# Shaping a minibinder against an SDR family oxidoreductase

The target, an SDR family oxidoreductase from Actinomycetes: MKEHIVPNDARGELSGRRILVIGAASGIGEATAGLCRARGASVHTADLRPIPHGDVVDLLDARSVQDLVDRLDERWHALDGLAITTGTSHHGSITDTPSETWRSLLALNTAAPAETITRFLPLLERGDDPSIVTVASATGLRAYPDFAAYSASKAALIHWSRAAARELAPAGIRLNCVCPGPTDTPMLRNDVSGSTAALRSIATLTAQNRLGSPEEIAEPISFLLSPRASFITGAVLPVDGGESVRDGH

The starting binder, 63 residues long: GYEELLEIAKERWPGFSEEELKEIFAVLGKFTKKVKEADSLSRAELEHLVEAMPFIVYLSGNN

Structure prediction before any mutation:
Amino acid sequence: MKEHIVPNDARGELSGRRILVIGAASGIGEATAGLCRARGASVHTADLRPIPHGDVVDLLDARSVQDLVDRLDERWHALDGLAITTGTSHHGSITDTPSETWRSLLALNTAAPAETITRFLPLLERGDDPSIVTVASATGLRAYPDFAAYSASKAALIHWSRAAARELAPAGIRLNCVCPGPTDTPMLRNDVSGSTAALRSIATLTAQNRLGSPEEIAEPISFLLSPRASFITGAVLPVDGGESVRDGH
Amino acid sequence: GYEELLEIAKERWPGFSEEELKEIFAVLGKFTKKVKEADSLSRAELEHLVEAMPFIVYLSGNN
Repeated sequence: MKEHIVPNDARGELSGRRILVIGAASGIGEATAGLCRARGASVHTADLRPIPHGDVVDLLDARSVQDLVDRLDERWHALDGLAITTGTSHHGSITDTPSETWRSLLALNTAAPAETITRFLPLLERGDDPSIVTVASATGLRAYPDFAAYSASKAALIHWSRAAARELAPAGIRLNCVCPGPTDTPMLRNDVSGSTAALRSIATLTAQNRLGSPEEIAEPISFLLSPRASFITGAVLPVDGGESVRDGH
Repeated sequence: GYEELLEIAKERWPGFSEEELKEIFAVLGKFTKKVKEADSLSRAELEHLVEAMPFIVYLSGNN
């Protein structure tokens, strides 16, 4: 009788690795931090919101980011993995998107992750098989009406990730971009007031006709952060249940 | 108007009951004024709203 066979997963896949997860207070970031810990990593967490045993960081504030860099330098002197899962969205037609909103999306979704990664490079250069994962969106891969500014900011992050990976490769630092589709989080469930009809409507966006879980997004992030992905850099990976290749509606 | 919006949604998503569509529109109304303002929207604007509905609910709620 074999009722509880623990799958032969990569339980030690991240053993000995020192990993920072930014955006870890909820959703994909929280799931990523949890999975990395379960796989043997030492995990440091940070978010704009307070996290038990984590740091507060505002990626739009260079001093806040530098304080986090200093804290990681004090703790580990080096960094083996960095996942940045932050971002925000905006709904609006091209004529109804205020100029300031447009600039804010680029600042938060594109420039801030890029600048943050740049500030962590000295720590990553001292790491063992250092790896970076950015989290963009399937909306950066496919056009959607009323999300032009948001999707453009995510497309910019995707392209920046590819260019940065090219520049970082001689230093032995890998950088890859994960592009999630619709993901079932407690925040989303709260925003839809528990409506199963609303969740069903969101599910129609994917070819698999369901939302992904935060854990399903965390899995490829964890893999990309591991030495098992040693020949993977500059990749753009949709994790979207087929949303970005869904046709004909 | 709202009845026209509902009619368009029934044609676009026949797998949803009228009650389900009204529930989705209540959620959608938390994120856009267009549901309340349906009487001032053209048919083309209503069709666009119906087509974009799942994206609006998903992406607006992910902030």

The site on the target combines loops and helices. It includes a polar edge at T88, S89 and H91, an aromatic-rich patch from Y144 to Y150, and a helical stretch from A197 to L205, where nonpolar side chains sit beside the charged R200. The binder meets this surface mainly with helices 2 and 4 and the adjoining loops.

All structures and outcomes here are computed, so each verdict reflects a prediction and not a laboratory measurement. Every step starts from the best design so far, called the current lead, and all substitutions are in the binder.

## 1. F31L

Binder F31, in helix 2, rests against target D191. What happens when leucine replaces the ring?

Prediction: The modelled interaction gets weaker, and the starting design remains the current lead. The variant has no reliable pose, so its contacts cannot explain the loss. Leucine's branched shape may fit this spot poorly, but that is only an inference.

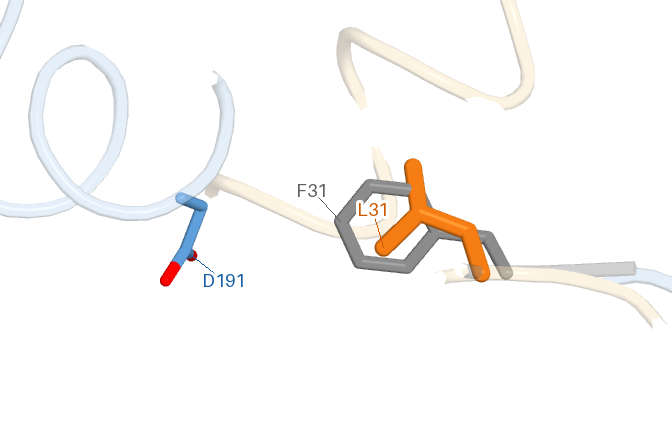
F31L beside target D191, with the old side chain in gray, the new one in orange and the target in blue. Throughout, dashed lines are the polar contacts of just the one model drawn; the text goes by what most predictions agree on, which may be fewer bonds.

## 2. N63Q

The binder's last residue, N63, lies against target T88 and S89 and hydrogen-bonds to both. Does glutamine, the same amide on a longer arm, make a difference?

Prediction: The modelled interaction is about as strong as before, and the substitution is not kept. Q63 packs and hydrogen-bonds at S89 while giving up those links to T88, and binder I56 loses target F147. The tail seems able to place either amide along this polar edge.

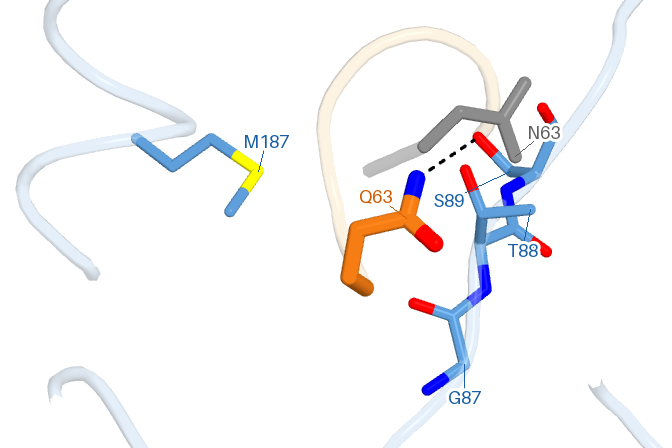
N63Q near target T88 and S89, with the old binder laid onto the new pose.

## 3. V27Y and G61S

Binder V27, in helix 2, sits against target V192 and A198, while G61 in the tail only grazes target M187 and D191. How do a tyrosine and a serine fare in their places?

Prediction: Together they weaken the modelled interaction, and both are dropped. The binder can no longer be placed with confidence. Tyrosine may be too large for the space that valine fills, or serine may restrict the tail, and this step cannot separate the two.

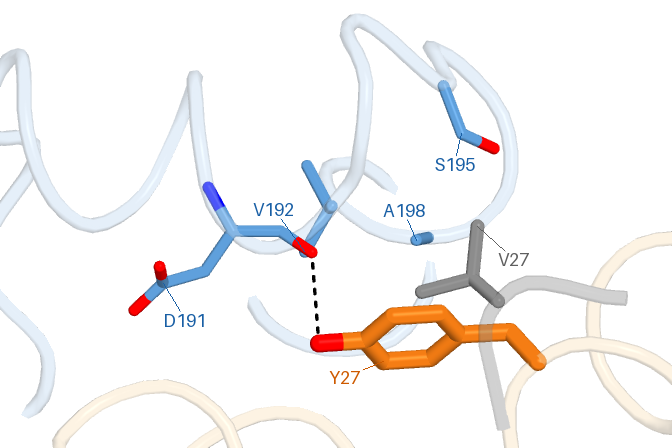
V27Y among target D191, V192, S195 and A198.

## 4. R12E and F55M

Binder R12, in helix 1, holds its positive charge close to target R246. F55, in helix 4, lies against target Y144, F147 and L205. What follows from reversing the charge and exchanging the ring for methionine?

Prediction: The modelled interaction gets stronger, and this variant becomes the current lead. E12 hydrogen-bonds to target H249, while M55 keeps the ring's partners and adds target T139. Other contacts shift too: binder E51 gains target P145, for example, and binder Y58 loses its hold on target G181 and L205.

Relief of charge repulsion is one plausible cause, and a flexible methionine settling between aromatic rings is another. Neither substitution can take the credit alone.

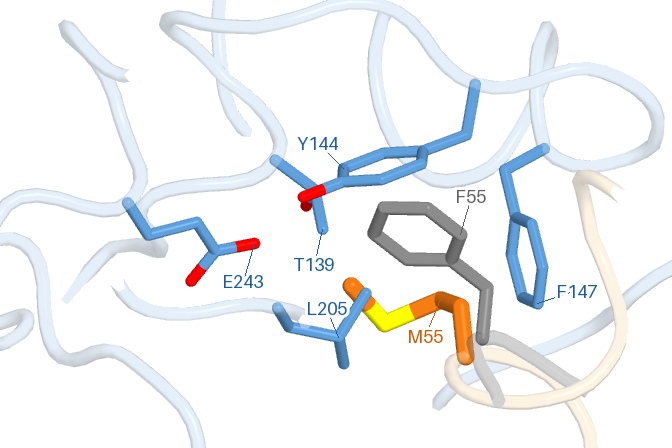
F55M with target T139, Y144, F147 and L205.

## 5. F16L and P54H

Binder F16, in the loop before helix 2, covers target R200, S201 and T204. P54, in helix 4, meets the same target helix at S201 and L205. What do leucine and histidine do here?

Prediction: A weaker modelled interaction results, so the current lead stands. With no dependable pose, the cause is uncertain. Leucine offers less surface than phenylalanine, and histidine is bulkier and more polar than proline, so either could spoil the fit against this helix.

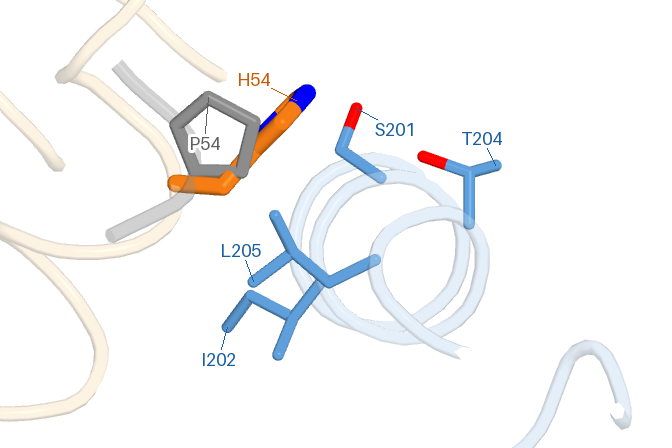
P54H beside target S201, I202, T204 and L205.

## 6. I56Y

Binder I56, in helix 4, touches the rings of target H91 and F147. How does the interface respond to a tyrosine at this position?

Prediction: Modelled strength is essentially unchanged, and isoleucine stays. Y56 retains both partners and also packs against and hydrogen-bonds to target D146. Elsewhere, binder V57 reaches target A198, while binder S60 loses a hydrogen bond to target H91. The gains and losses may cancel, and a new hydrogen bond often adds little when it replaces one to water.

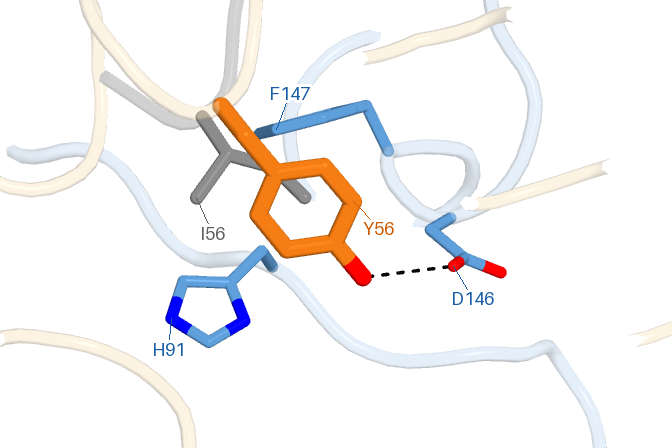
I56Y with target H91, D146 and F147.

## 7. I56E and L59K

Binder I56 contacts target H91 and F147. One turn along helix 4, L59 nestles against target S89, F147 and Y150, and its backbone hydrogen-bonds to S89. What if both side chains become charged?

Prediction: The modelled interaction weakens, and the pair is set aside. No trustworthy pose emerges. Burying charges against a largely aromatic surface probably costs more than it returns, although either substitution could account for the result.

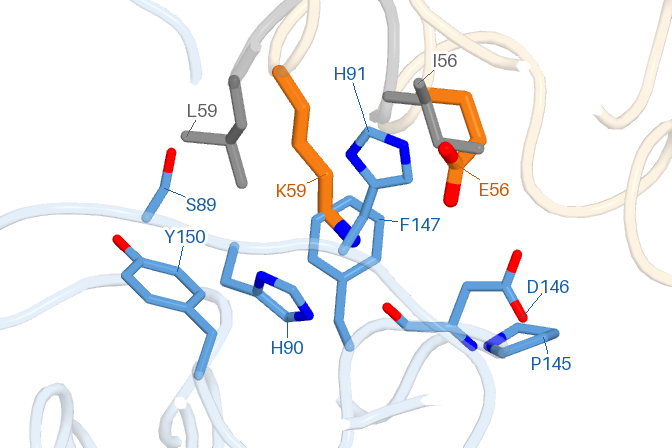
I56E and L59K near target S89, H91, F147 and Y150, with the variant laid onto the earlier design's pose.

## 8. W13Q and I56L

In the current lead, loop residue W13 leans on target H249, and I56 on target H91 and F147. What comes of trading the tryptophan for glutamine and the isoleucine for its isomer?

Prediction: The modelled interaction holds level, and neither substitution is carried forward. L56 keeps the same partners, while Q13 only brushes target T204. Leucine appears to be a fair stand-in, and the tryptophan's contact may contribute little.

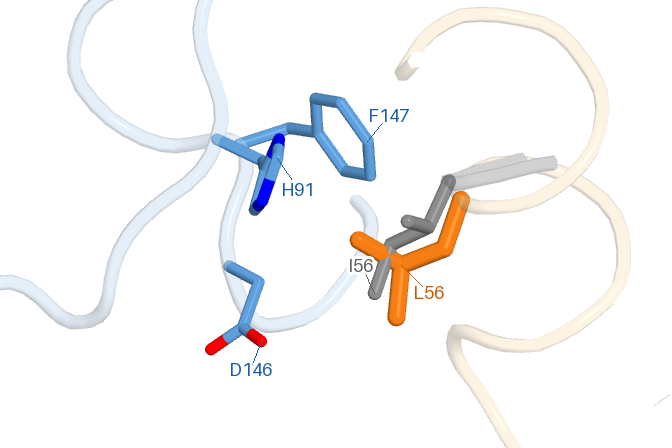
I56L next to target H91, D146 and F147.

## 9. E23V and K30R

In binder helix 2, E23 hydrogen-bonds to target S195 and lies against it and A197. K30 hydrogen-bonds to target S193. Do valine and arginine shift the balance?

Prediction: There is no appreciable change in the modelled interaction, so the current lead is retained. V23 makes only faint contact with S195. R30 keeps the bond to S193 and adds one to the backbone of target D191. These polar contacts may be worth little, or a loss at one position may offset a gain at the other.

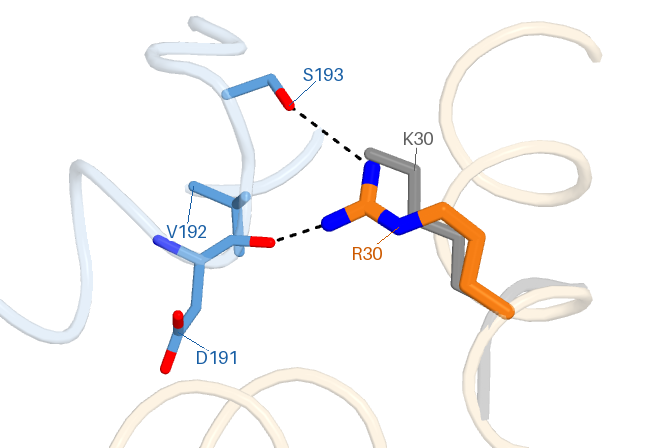
K30R alongside target D191, V192 and S193.

## 10. F31N

Binder F31 still rests on target D191, and in the current lead its backbone also hydrogen-bonds to target H91. What does a small, polar asparagine do at this position?

Prediction: The modelled interaction stays about the same, and phenylalanine is kept. N31 scarcely reaches H91, and binder K34 loses its salt bridge to target D146. Among other shifts, binder V57 and Y58 gain packing on target A198 and L205, respectively, which may compensate. The ring therefore seems dispensable, though the contacts do not explain why asparagine is tolerated when leucine is not.

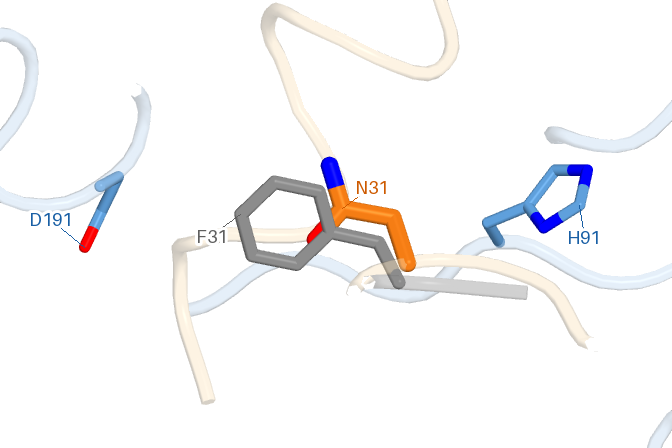
F31N with target H91 and D191.

## 11. V57L

Binder V57, in helix 4, touches target I202. What is the effect of leucine, which is larger by one carbon?

Prediction: This substitution strengthens the modelled interaction and joins the current lead. L57 spans target A198 and I202, and binder Y58 regains both its hydrogen bond to the target G181 backbone and its packing on L205. Contacts with target H91, P145 and D146 are lost, including the salt bridge from binder K34.

Because the substitution comes alone, the gain belongs to it. Leucine's longer reach probably fills the nonpolar face of the target helix more completely.

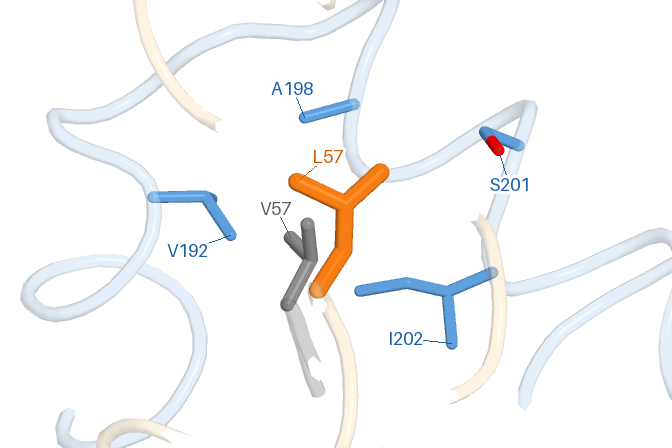
V57L among target V192, A198, S201 and I202.

## 12. I56V and N63L

Binder I56 now rests only on target H91, and N63 just skims target T88 and S89. How does the design fare with a shorter side chain at 56 and a nonpolar one at its end?

Prediction: The modelled interaction gets weaker, and neither change is adopted. V56 touches both H91 and target F147, while L63 hovers loosely near target G87, T88, S89 and M187. These contacts offer no clear explanation, though leucine may be poorly suited to the polar edge.

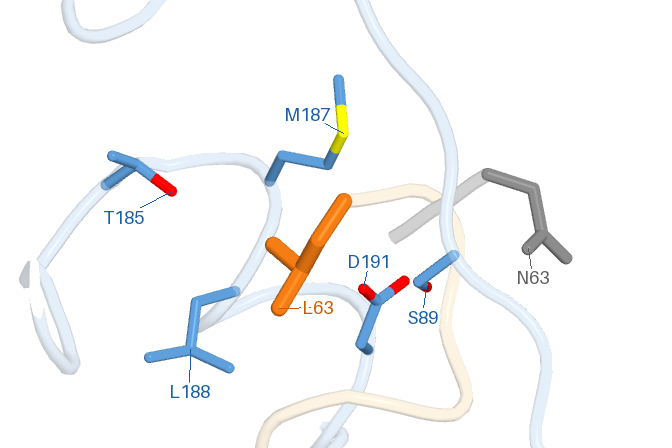
N63L near target S89, M187 and L188, with the old binder laid onto the new pose.

## 13. E23S and L59F

Binder E23 hydrogen-bonds to target S195 and touches A197, while L59 sits against target S89, F147 and Y150. What happens when the first shrinks to serine and the second grows to phenylalanine?

Prediction: The modelled interaction becomes far weaker, leaving the current lead in place. S23 hardly meets S195. F59 keeps leucine's packing partners and adds target T139, but binder Y58 loses target G181 and L205, even as contacts with target H91, P145 and D146 return.

The larger ring may push helix 4 out of its favored seat. Step 9 hints that position 23 is forgiving, which points toward L59F without proving it responsible.

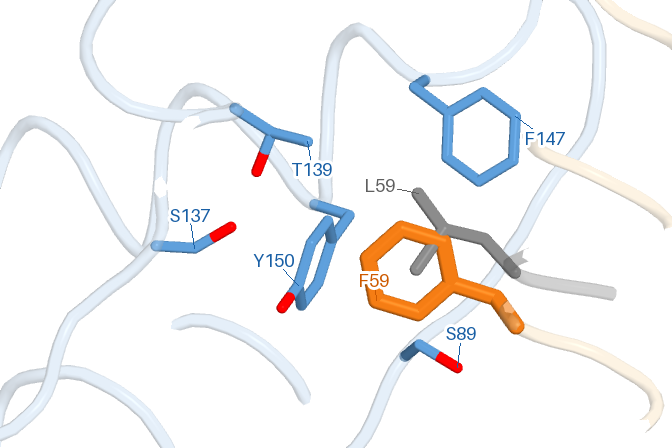
L59F with target S89, T139, F147 and Y150.

## 14. E20Q and I24H

In binder helix 2, E20 forms a salt bridge with target R200, and both E20 and I24 lie against target A197. What do glutamine and histidine bring to this spot?

Prediction: Modelled strength falls sharply, and both substitutions are discarded. Q20 loses the salt bridge, and H24 leaves A197 to pack against and hydrogen-bond with target S201. Binder W13 and Y58 lose target T204 and L205, respectively, while contacts with target H91, P145 and D146 again return. The missing charge pair, a polar ring in place of nonpolar packing, or both could be to blame.

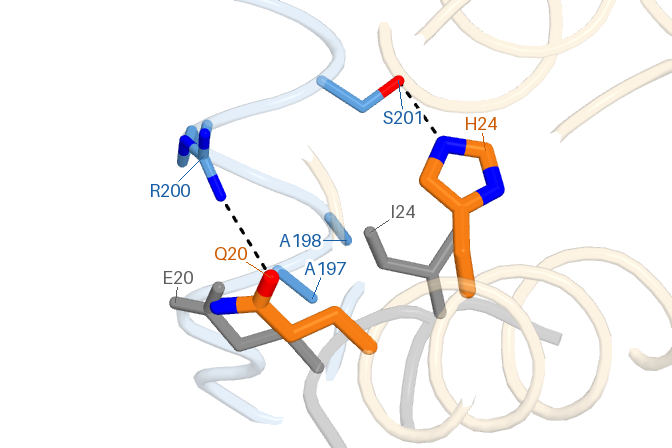
E20Q and I24H beside target A197, A198, R200 and S201.

## 15. A52M and S60G

Binder A52, in helix 4, has no steady contact with the target, and loop residue S60 lightly touches target H91 and F147. What results from lengthening one side chain and removing the other?

Prediction: The modelled interaction grows stronger, and the pair enters the current lead. M52 reaches target P145 and F147, while G60 remains barely in contact with H91. Methionine plausibly covers nonpolar surface that alanine cannot reach, though glycine's backbone freedom may also contribute.

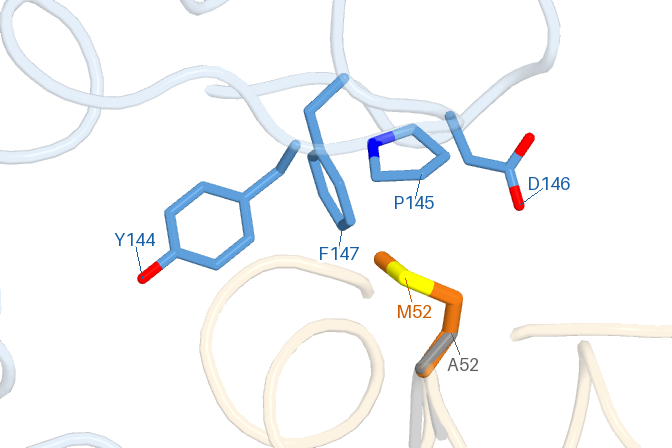
A52M with target Y144, P145, D146 and F147.

## The final design and what the target favors

The best design overall carries R12E, A52M, F55M, V57L and S60G. Its modelled interaction is far stronger than that of the start, and its interface is predicted with confidence.

Final sequence: GYEELLEIAKEEWPGFSEEELKEIFAVLGKFTKKVKEADSLSRAELEHLVEMMPMILYLGGNN

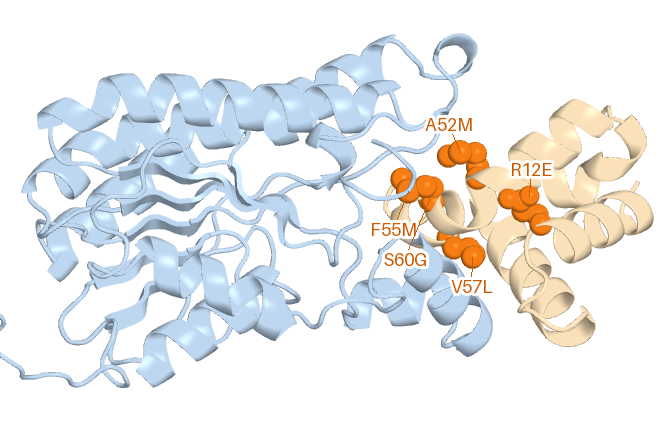
The final complex, with the target in pale blue, the binder in pale orange and the side chains that differ from the start as orange spheres.

The predictions favor a closely fitted, mostly nonpolar face on binder helix 4. Leucine at 57, against target A198 and I202, has the clearest support. Methionines at 52 and 55 and leucine at 59 suit the aromatic patch around target F147, although each is varied only as part of a pair. Binder Y58, never varied, spans target G181 to L205.

Along the target helix, the predictions favor keeping binder F16, an acidic E20 opposite target R200, and nonpolar I24, V27 and P54. Binder positions 13, 23, 30, 31, 56 and 63 accept some substitutions, but that tolerance depends on the particular side chain.

The patterns to avoid, mostly inferred from paired changes, are a positive charge near target R246, charges against the aromatic patch, and bulky rings at binder positions 24, 27, 54 and 59. A new contact alone does not ensure stronger predicted binding, so each should be weighed against what shifts elsewhere.